Target: a thioredoxin family protein from Actinomycetes; the sequence may be one domain of it. The binder is an antibody Fv, with each chain numbered sequentially.

Target sequence: MTATVQFDVFTSAFCGACTRTRAVLARAAEYIPGSTVVEHPIETEPDLAESLGIASTPTVIVRDSTGAEALRLTGVPNVHHVLAAGVRVLEQAPPHVPSP

Starting heavy and light chains: VH: DVQLQESGPSLVKPSQTLSLTCSVTGDPIRILYWSWIRKFPGNRLEYMGYVNPNGDTDYNPSLKSRISITRDTSKNQYYLDLNSVTTEDTATYYCANFNLDYWGQGTLVTVSA VL: DIVLTQSPATLSVTPGNSVSLSCRASQSVNNFLHWYQQKSHESPRLLIKYASTLESGIPSRFSGSGSGTDFTLSINSVETEDFGMYFCQQSYSENYTFGGGTKLEIK

Here is the predicted structure of the unmutated complex.
Amino acid sequence: MTATVQFDVFTSAFCGACTRTRAVLARAAEYIPGSTVVEHPIETEPDLAESLGIASTPTVIVRDSTGAEALRLTGVPNVHHVLAAGVRVLEQAPPHVPSP
Amino acid sequence: DVQLQESGPSLVKPSQTLSLTCSVTGDPIRILYWSWIRKFPGNRLEYMGYVNPNGDTDYNPSLKSRISITRDTSKNQYYLDLNSVTTEDTATYYCANFNLDYWGQGTLVTVSA
Amino acid sequence: DIVLTQSPATLSVTPGNSVSLSCRASQSVNNFLHWYQQKSHESPRLLIKYASTLESGIPSRFSGSGSGTDFTLSINSVETEDFGMYFCQQSYSENYTFGGGTKLEIK
């Protein structure tokens, strides 16, 4: 069973830091096969952002293969930060087992 | 789960090369990056560097001229070589994964004439 | 290098009391600050990652807070098994660094 990782990036309109974060995530994903990046504009998803306690943009939530939040990155990350976060999730992912 | 175990000599003479092996058991295919850390007498910890699956390395700048970290994927092992050691290299050496979540038991290496 | 300064160097506490350990970074590390415990003759054990996320299997009496340069590890109702060394570690730079440690000992 191959573990997976998802990066949920919370963004806002007219946000230069968010633009830089998108570029970093795209670059880091080249080193993490099977990773996904999903963008969540807070203007169109305000209830999700509130429920997750998103205090600033950009914020990147890193999710494991079950969809649970494993960790979050605040501020503009660099490629190393995203790579390290993704690797941590992949290294700690539980093996797949059939559910009853 | 992943287990890491260091092995190698416990005593090395000054000017020689310190060589250690980290053996990985359990689920080693999940470990993508391998790091070395050392703890000096007096509880100071120093990150030494890592090697990735492609054999690329990133080293602590203070060690860059003396250090080599390599791997043998067929044996699930990775290696530390530290050249030209002095008594200041006496420490307990640990191997670990990239983010330092999993650590080996550590091996004390004494550098002494 | 990013210098992490831990205080106090030694903290004496009676079991059952609560304590806080401090880690200050020489520059902002955002939330890329992690806490480890090391008991005698053992390897370090990760307690808290990314400033406030409790590692799986760690008792809930441990918690972390802070961001930027000032970070705190809190232990509610210290147990005898908690005595030992505590280190903070930053991963903001690729050259990871550790604090000098706080020794938690019985009063």

Structures and outcomes here are all computed, not measured, so real binding may differ from what is described.

## Candidate 1

Problem: Predict the consequence of heavy-chain phenylalanine 98 to leucine plus light-chain glutamate 94 to proline for target engagement. Phe98 lies against the target's His80, Leu83, Ala84 and Val87; Glu94 rests on His80.

Solution: Probably stronger engagement, so both swaps carry forward. Leu98 keeps only Ala84 and Val87, while Pro94 stays on His80. Leucine is smaller but still nonpolar, which may suit this patch. The pair arrives together, so neither swap can claim the gain.

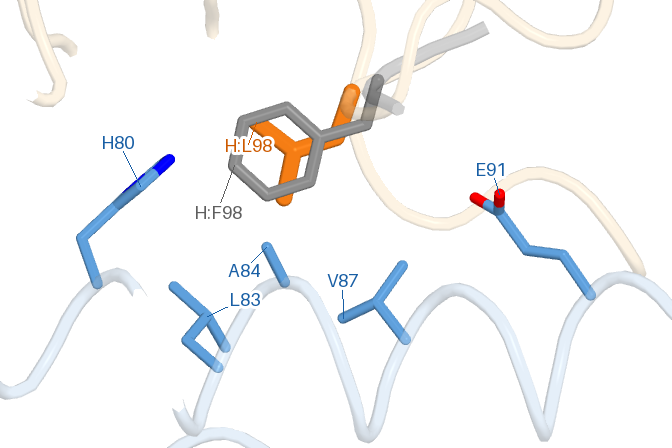
Heavy-chain phenylalanine 98 (gray) to leucine (orange), with the target's His80, Leu83, Ala84, Val87 and Glu91 in blue. Dashes in these pictures mark polar contacts in a single prediction; only those that persist from model to model count as bonds in the text.

## Candidate 2

Problem: Describe the change in predicted affinity resulting from two heavy-chain swaps, tyrosine 33 to phenylalanine and asparagine 52 to aspartate. In the incumbent, Tyr33 sits against the target's Leu83 and Val87; Asn52 has no steady contact.

Solution: Predicted affinity falls, by a large margin, and the incumbent stays. Phe33 keeps Val87 but loses Leu83, and heavy-chain Arg30 loses its packing against Glu91. Asp52 still touches nothing steadily, so the contacts don't fully explain the size of the drop.

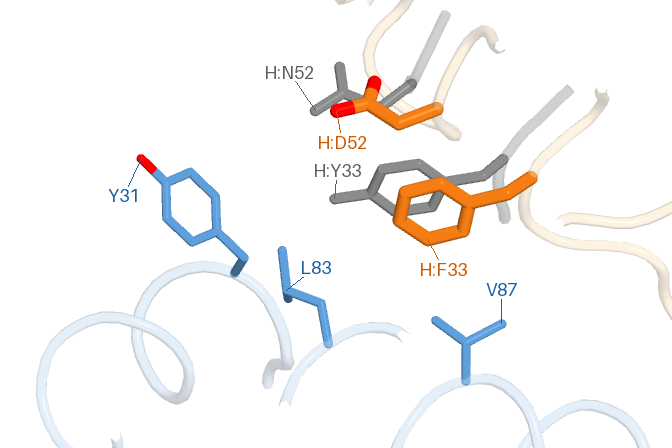
Heavy-chain tyrosine 33 to phenylalanine and asparagine 52 to aspartate, with the target's Tyr31, Leu83 and Val87.

## Candidate 3

Problem: In which direction do light-chain tyrosine 50 to arginine and tyrosine 92 to phenylalanine push predicted binding? Tyr50 covers the target's Leu71 and Arg88 and hydrogen-bonds to Arg88. Tyr92 lies on His81, and its backbone hydrogen-bonds to Asn78 and His81.

Solution: Sharply downward; the incumbent holds. The model finds no reliable placement for the complex, so new contacts can't be read. One likely problem is charge: Arg50 would bring a second positive group towards Arg88.

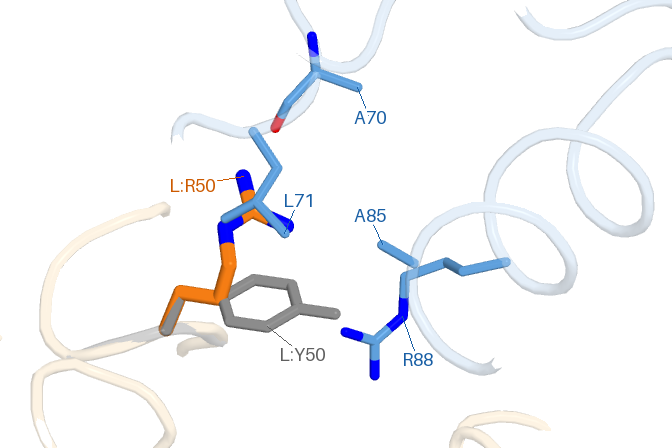
Light-chain tyrosine 50 to arginine, laid onto the earlier design's pose, with the target's Ala70, Leu71, Ala85 and Arg88.

## Candidate 4

Problem: Assume light-chain tyrosine 50 to isoleucine and proline 94 to glutamine were introduced. Is binding to the target predicted to drop? Tyr50 holds Leu71 and Arg88; Pro94 rests on His80.

Solution: Yes, predicted to drop, plainly though not drastically, and the incumbent remains. Ile50 makes no steady contact, whereas Gln94 keeps His80. Heavy-chain Asn99 gains a hydrogen bond to Arg88, but heavy-chain Leu32 loses Val87. Isoleucine has no hydroxyl or aromatic ring, which probably explains the lost grip at position 50.

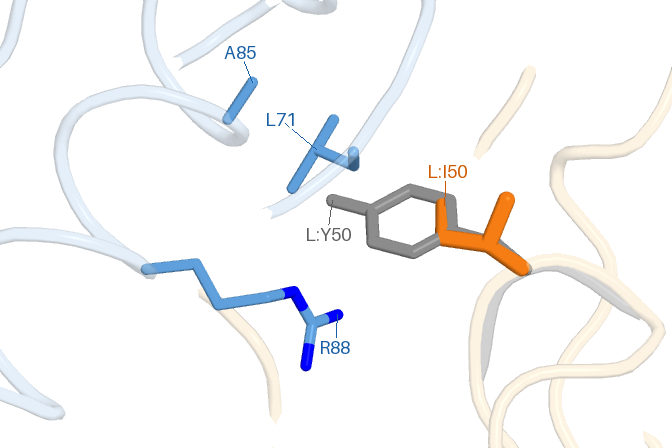
Light-chain tyrosine 50 to isoleucine, with the target's Leu71, Ala85 and Arg88.

## Candidate 5

Problem: Is predicted binding better after heavy-chain leucine 98 to tyrosine, heavy-chain asparagine 99 to aspartate and light-chain tyrosine 50 to leucine, or not? Leu98 meets Ala84 and Val87. Asn99 reaches Ala84's backbone with its side chain and Arg88 with its own backbone. Tyr50 again holds Leu71 and Arg88.

Solution: Not better; it's far worse, and the incumbent stands. The predicted pose is too uncertain to show new contacts. Asp99 gives up asparagine's amide, a plausible cost, but three swaps together hide which one matters most.

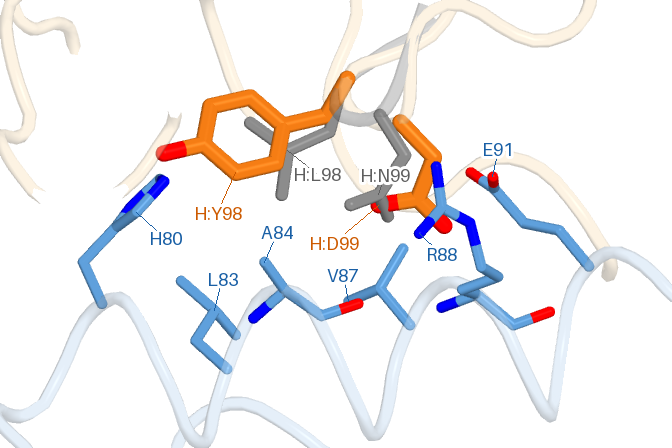
Heavy-chain leucine 98 to tyrosine and asparagine 99 to aspartate, laid onto the earlier design's pose, with the target's His80, Leu83, Ala84, Val87, Arg88 and Glu91.

## Candidate 6

Problem: Predict the consequence of three heavy-chain swaps for target engagement: isoleucine 31 to methionine, aspartate 101 to leucine and tyrosine 102 to methionine. Ile31 and Tyr102 only graze Glu91. Asp101 forms a salt bridge with Arg88, though Glu91's like charge is close by.

Solution: Probably much weaker engagement; the incumbent is unchanged. No trustworthy pose emerges. Leu101 carries no charge, so the salt bridge to Arg88 can't form, and that is the likeliest loss.

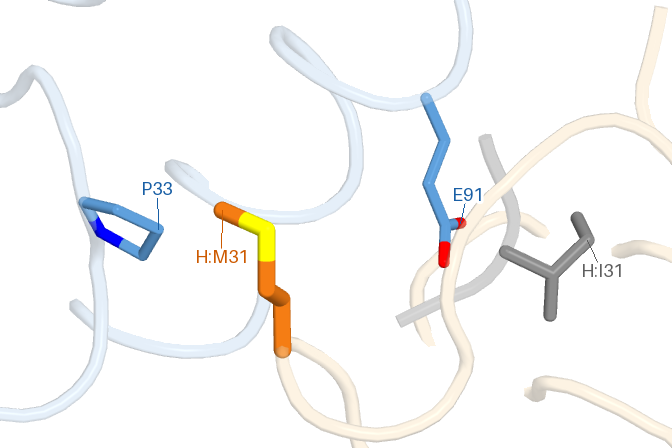
Heavy-chain isoleucine 31 to methionine, laid onto the earlier design's pose, with the target's Pro33 and Glu91.

## Candidate 7

Problem: Describe the change in predicted affinity resulting from heavy-chain asparagine 99 to valine, heavy-chain aspartate 101 to glycine and light-chain proline 94 to alanine. Asn99 bonds with Ala84 and Arg88, Asp101 pairs with Arg88, and Pro94 covers His80.

Solution: Predicted affinity falls steeply, leaving the incumbent in place. The new contacts can't be resolved with confidence. Val99 has no polar side chain and Gly101 has no charge, so the anchoring around Arg88 probably suffers twice.

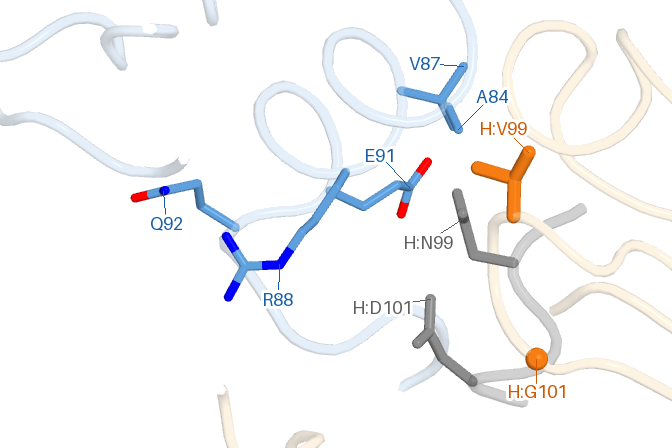
Heavy-chain asparagine 99 to valine and aspartate 101 to glycine, with the target's Ala84, Val87, Arg88, Glu91 and Gln92.

## Candidate 8

Problem: In which direction do light-chain tyrosine 92 to glutamate and tyrosine 96 to leucine push predicted binding? Tyr92 lies on His81 and makes backbone hydrogen bonds to Asn78 and His81. Tyr96 packs against His80 and hydrogen-bonds to it.

Solution: Nowhere; it stays about level, and the incumbent is kept. Glu92 retains both backbone bonds and adds a hydrogen bond to His81, while Leu96 only brushes His80. The gain at 92 may offset the loss at 96.

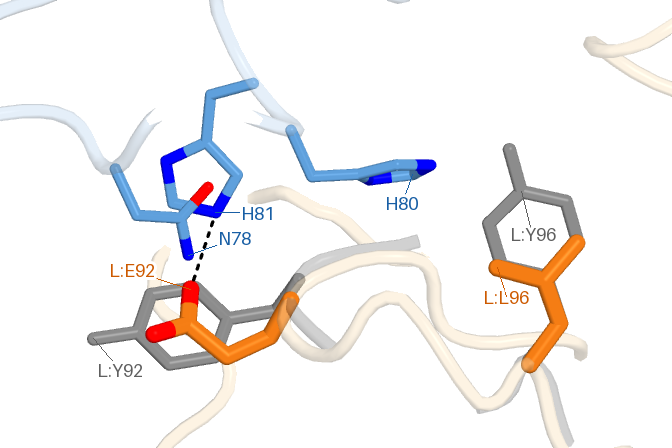
Light-chain tyrosine 92 to glutamate and tyrosine 96 to leucine, with the target's Asn78, His80 and His81.

## Candidate 9

Problem: Assume heavy-chain asparagine 99 to alanine, light-chain phenylalanine 32 to glycine and light-chain tyrosine 96 to phenylalanine were introduced. Is binding to the target predicted to drop? Asn99 bonds with Ala84 and Arg88, Phe32 covers Leu73 and His81, and Tyr96 engages His80.

Solution: Yes, and by a lot; the incumbent stays. The whole pose shifts. Ala99 keeps only packing on Arg88, Gly32 barely meets His81, and Phe96 drifts to a faint touch on Ala84. Heavy-chain Arg30 loses Glu91, and heavy-chain Leu32 loses Val87. Replacing larger side chains with alanine and glycine likely leaves too little to hold the pose.

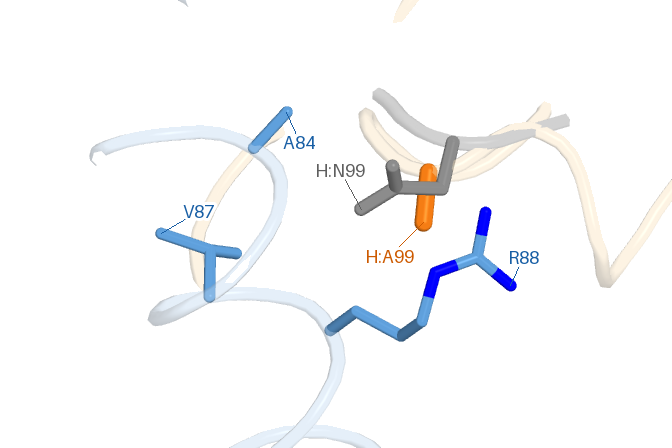
Heavy-chain asparagine 99 to alanine, with the target's Ala84, Val87 and Arg88.

## Candidate 10

Problem: Is predicted binding better after heavy-chain leucine 98 to isoleucine and light-chain serine 91 to arginine, or not? Leu98 packs against Ala84 and Val87; Ser91 lightly touches His80 and His81.

Solution: Not better. It's far worse, and the incumbent survives. The pose can't be trusted. Isoleucine matches leucine in size and polarity, so the large, charged Arg91 is the more obvious suspect, though the pair was never separated.

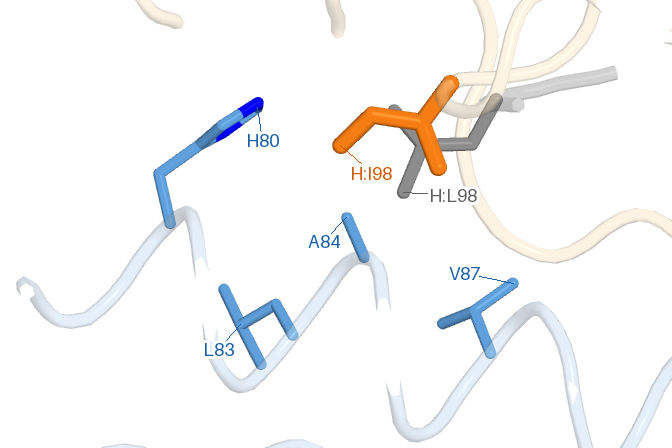
Heavy-chain leucine 98 to isoleucine, with the target's His80, Leu83, Ala84 and Val87.

## Candidate 11

Problem: Predict the consequence of heavy-chain tyrosine 33 to arginine and light-chain tyrosine 50 to histidine for target engagement. Tyr33 sits on Leu83 and Val87; Tyr50 holds Leu71 and Arg88.

Solution: Probably far weaker engagement, so the incumbent remains. The model settles on no dependable arrangement. Arg33 would place a charge beside nonpolar Leu83 and Val87, a likely mismatch.

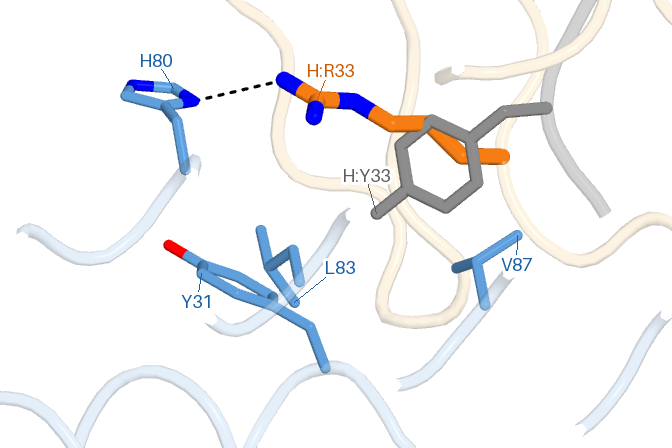
Heavy-chain tyrosine 33 to arginine, with the target's Tyr31, His80, Leu83 and Val87.

## Candidate 12

Problem: Describe the change in predicted affinity resulting from heavy-chain asparagine 97 to glycine, heavy-chain aspartate 101 to asparagine and light-chain tyrosine 92 to methionine. Asn97 hydrogen-bonds to Glu91, Asp101 pairs with Arg88, and Tyr92 engages His81 and Asn78.

Solution: Predicted affinity falls heavily, and the incumbent is retained. The placement is again unreliable. Asn101 is neutral, so it can't replace the salt bridge, and Gly97 has no side chain to reach Glu91.

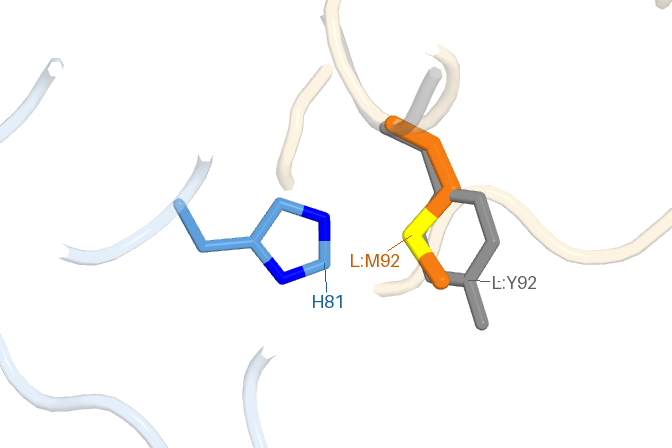
Light-chain tyrosine 92 to methionine, laid onto the earlier design's pose, with the target's His81.

## Candidate 13

Problem: In which direction do heavy-chain leucine 32 to tyrosine, heavy-chain tyrosine 102 to phenylalanine and light-chain tyrosine 92 to lysine push predicted binding? Leu32 covers Val87 and Leu90, with a backbone hydrogen bond to Glu91. Tyr102 skims Glu91, and Tyr92 engages His81 and Asn78.

Solution: Far downward; the incumbent stays. With no settled pose, the cause stays open. Tyr32 is bulkier than leucine and may fit poorly beside Val87 and Leu90.

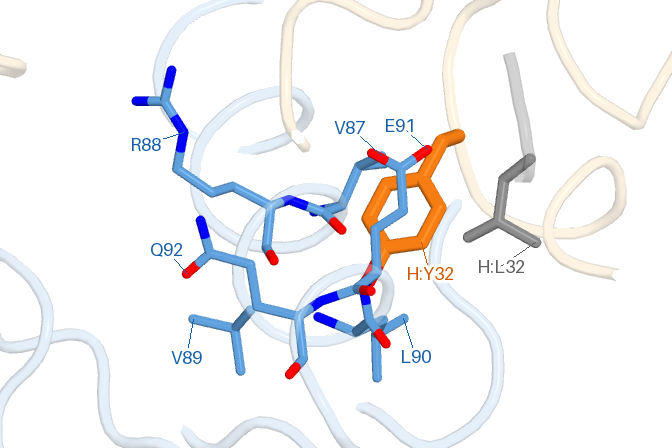
Heavy-chain leucine 32 to tyrosine, laid onto the earlier design's pose, with the target's Val87, Arg88, Val89, Leu90, Glu91 and Gln92.

## Candidate 14

Problem: Assume heavy-chain tyrosine 33 to phenylalanine, light-chain asparagine 30 to serine and light-chain asparagine 31 to isoleucine were introduced. Is binding to the target predicted to drop? Tyr33 rests on Leu83 and Val87, Asn30 touches nothing steadily, and Asn31 grazes Arg72.

Solution: No, it's predicted to rise, and all three swaps join the incumbent. Phe33 keeps both contacts and adds Tyr31; Ile31 lightly touches Leu71, and Ser30 stays uninvolved. Heavy-chain Asn97 now packs on Glu91 too, although heavy-chain Leu32 loses Val87 and its backbone bond to Glu91, and light-chain Tyr92 loses its bond to Asn78. Shedding a hydroxyl beside nonpolar residues may help at 33, but the trio shares the credit.

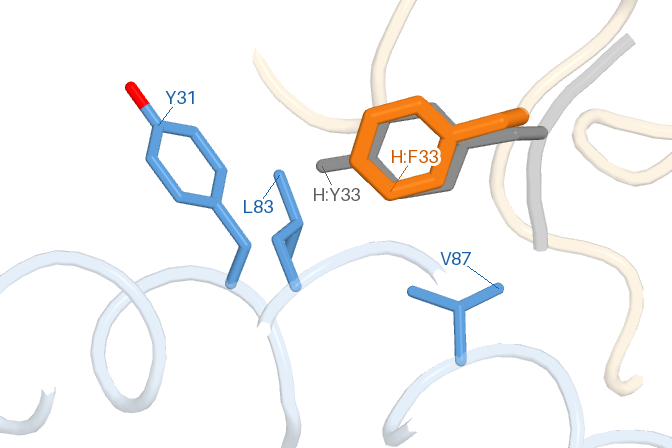
Heavy-chain tyrosine 33 to phenylalanine, with the target's Tyr31, Leu83 and Val87.

## Candidate 15

Problem: Is predicted binding better after heavy-chain isoleucine 31 to arginine and light-chain proline 94 to leucine, or not? Ile31 now packs against Glu91, and Pro94 covers His80.

Solution: Not better. It's worse, and the incumbent holds. Arg31 keeps Glu91 and adds a side-chain hydrogen bond to its backbone; Leu94 keeps His80. Heavy-chain Leu32 loses Leu90, but the contacts don't clearly account for the decline.

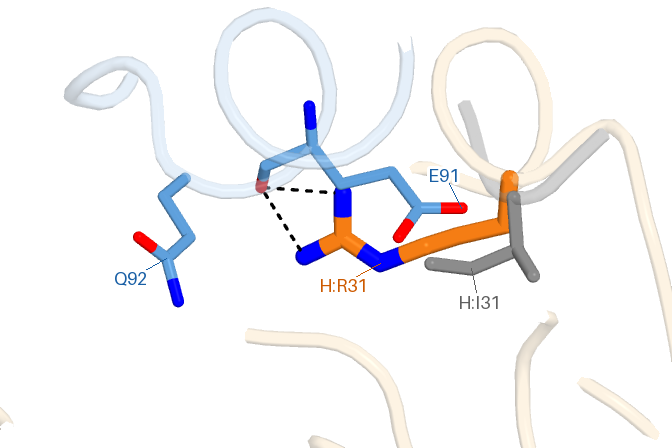
Heavy-chain isoleucine 31 to arginine, with the target's Glu91 and Gln92.

## Candidate 16

Problem: Predict the consequence of heavy-chain asparagine 52 to aspartate and light-chain phenylalanine 32 to leucine for target engagement. Asn52 grazes Tyr31; Phe32 covers Leu73 and His81.

Solution: Probably much weaker engagement, so the incumbent stays. Asp52 still only grazes Tyr31. Leu32 keeps His81 but drops Leu73, probably because it lacks phenylalanine's broad ring. On the heavy chain, Leu32 loses Leu90 and Leu98 loses Val87.

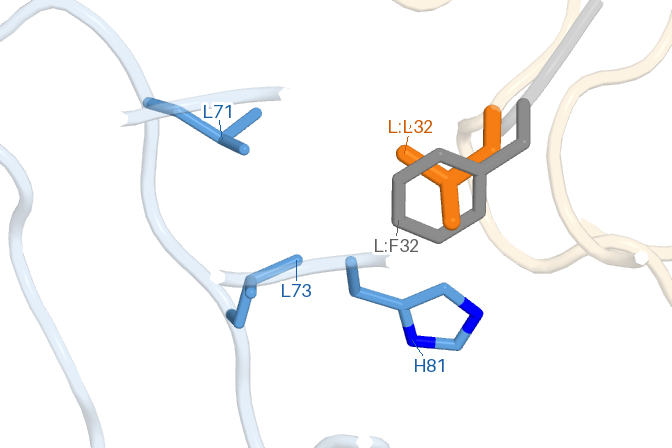
Light-chain phenylalanine 32 to leucine, with the target's Leu71, Leu73 and His81.

## Candidate 17

Problem: Describe the change in predicted affinity resulting from heavy-chain asparagine 99 to tyrosine and light-chain tyrosine 50 to aspartate. Asn99 bonds with Ala84 and Arg88; Tyr50 packs on Leu71 and hydrogen-bonds to Arg88.

Solution: Predicted affinity falls by a large margin, and the incumbent is unchanged. No firm pose results. Tyr99 is much larger than asparagine and lacks its amide, a likely handicap beside Ala84. Asp50's charge is opposite to Arg88's, yet it doesn't rescue the pair.

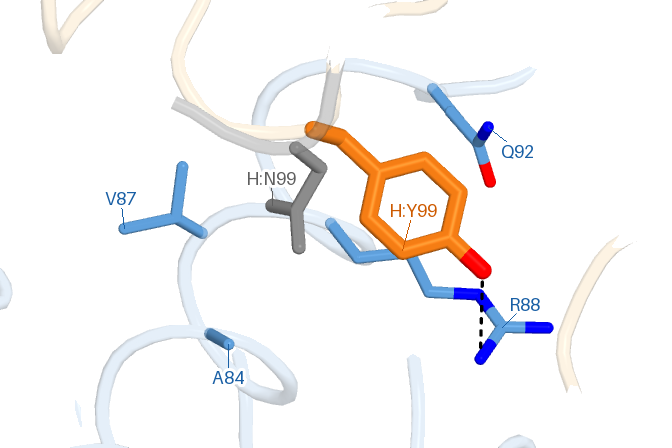
Heavy-chain asparagine 99 to tyrosine, with the target's Ala84, Val87, Arg88 and Gln92.

## What this target wants

The overall best is the candidate 14 design. It carries heavy-chain Phe33 and Leu98 and light-chain Ser30, Ile31 and Pro94, and is predicted to bind far better than the start.

Final heavy and light chains: VH: DVQLQESGPSLVKPSQTLSLTCSVTGDPIRILFWSWIRKFPGNRLEYMGYVNPNGDTDYNPSLKSRISITRDTSKNQYYLDLNSVTTEDTATYYCANLNLDYWGQGTLVTVSA VL: DIVLTQSPATLSVTPGNSVSLSCRASQSVSIFLHWYQQKSHESPRLLIKYASTLESGIPSRFSGSGSGTDFTLSINSVETEDFGMYFCQQSYSPNYTFGGGTKLEIK

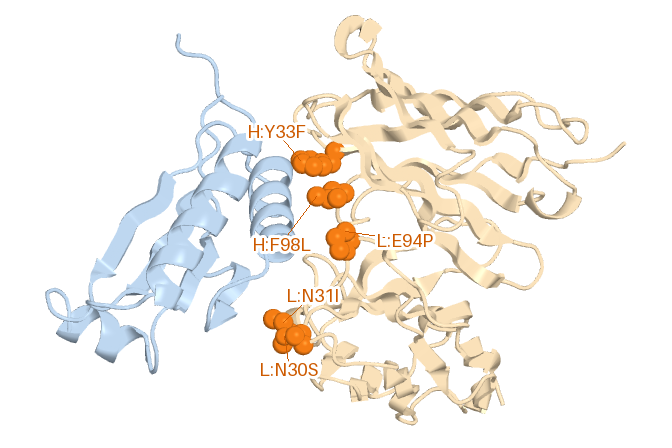
The whole final complex, target pale blue and binder pale orange, with side chains that differ from the start as orange spheres.

The predictions favor nonpolar heavy-chain side chains at 33 and 98, against the target's Leu83, Ala84 and Val87. Phenylalanine at 33 appears in one losing pair and one winning trio, so its value depends on its company. Leucine is the best-supported choice at 98.

Around Arg88, they favor keeping heavy-chain Asn99 and Asp101 and light-chain Tyr50. Every replacement tried at these positions loses, though always alongside other swaps. Heavy-chain Asn97 and Arg30 serve Glu91, by side chain and at its backbone respectively.

On the light chain, an aromatic at 32 suits Leu73 and His81, and proline at 94 suits His80. Positions 92 and 96 look more forgiving: glutamate and leucine together hold level, but other swaps there appear in losing sets.

The predictions advise against arginine at heavy-chain 33 or light-chain 50, and caution against aspartate at heavy-chain 52, which sits in two heavily losing pairs without a contact to explain it.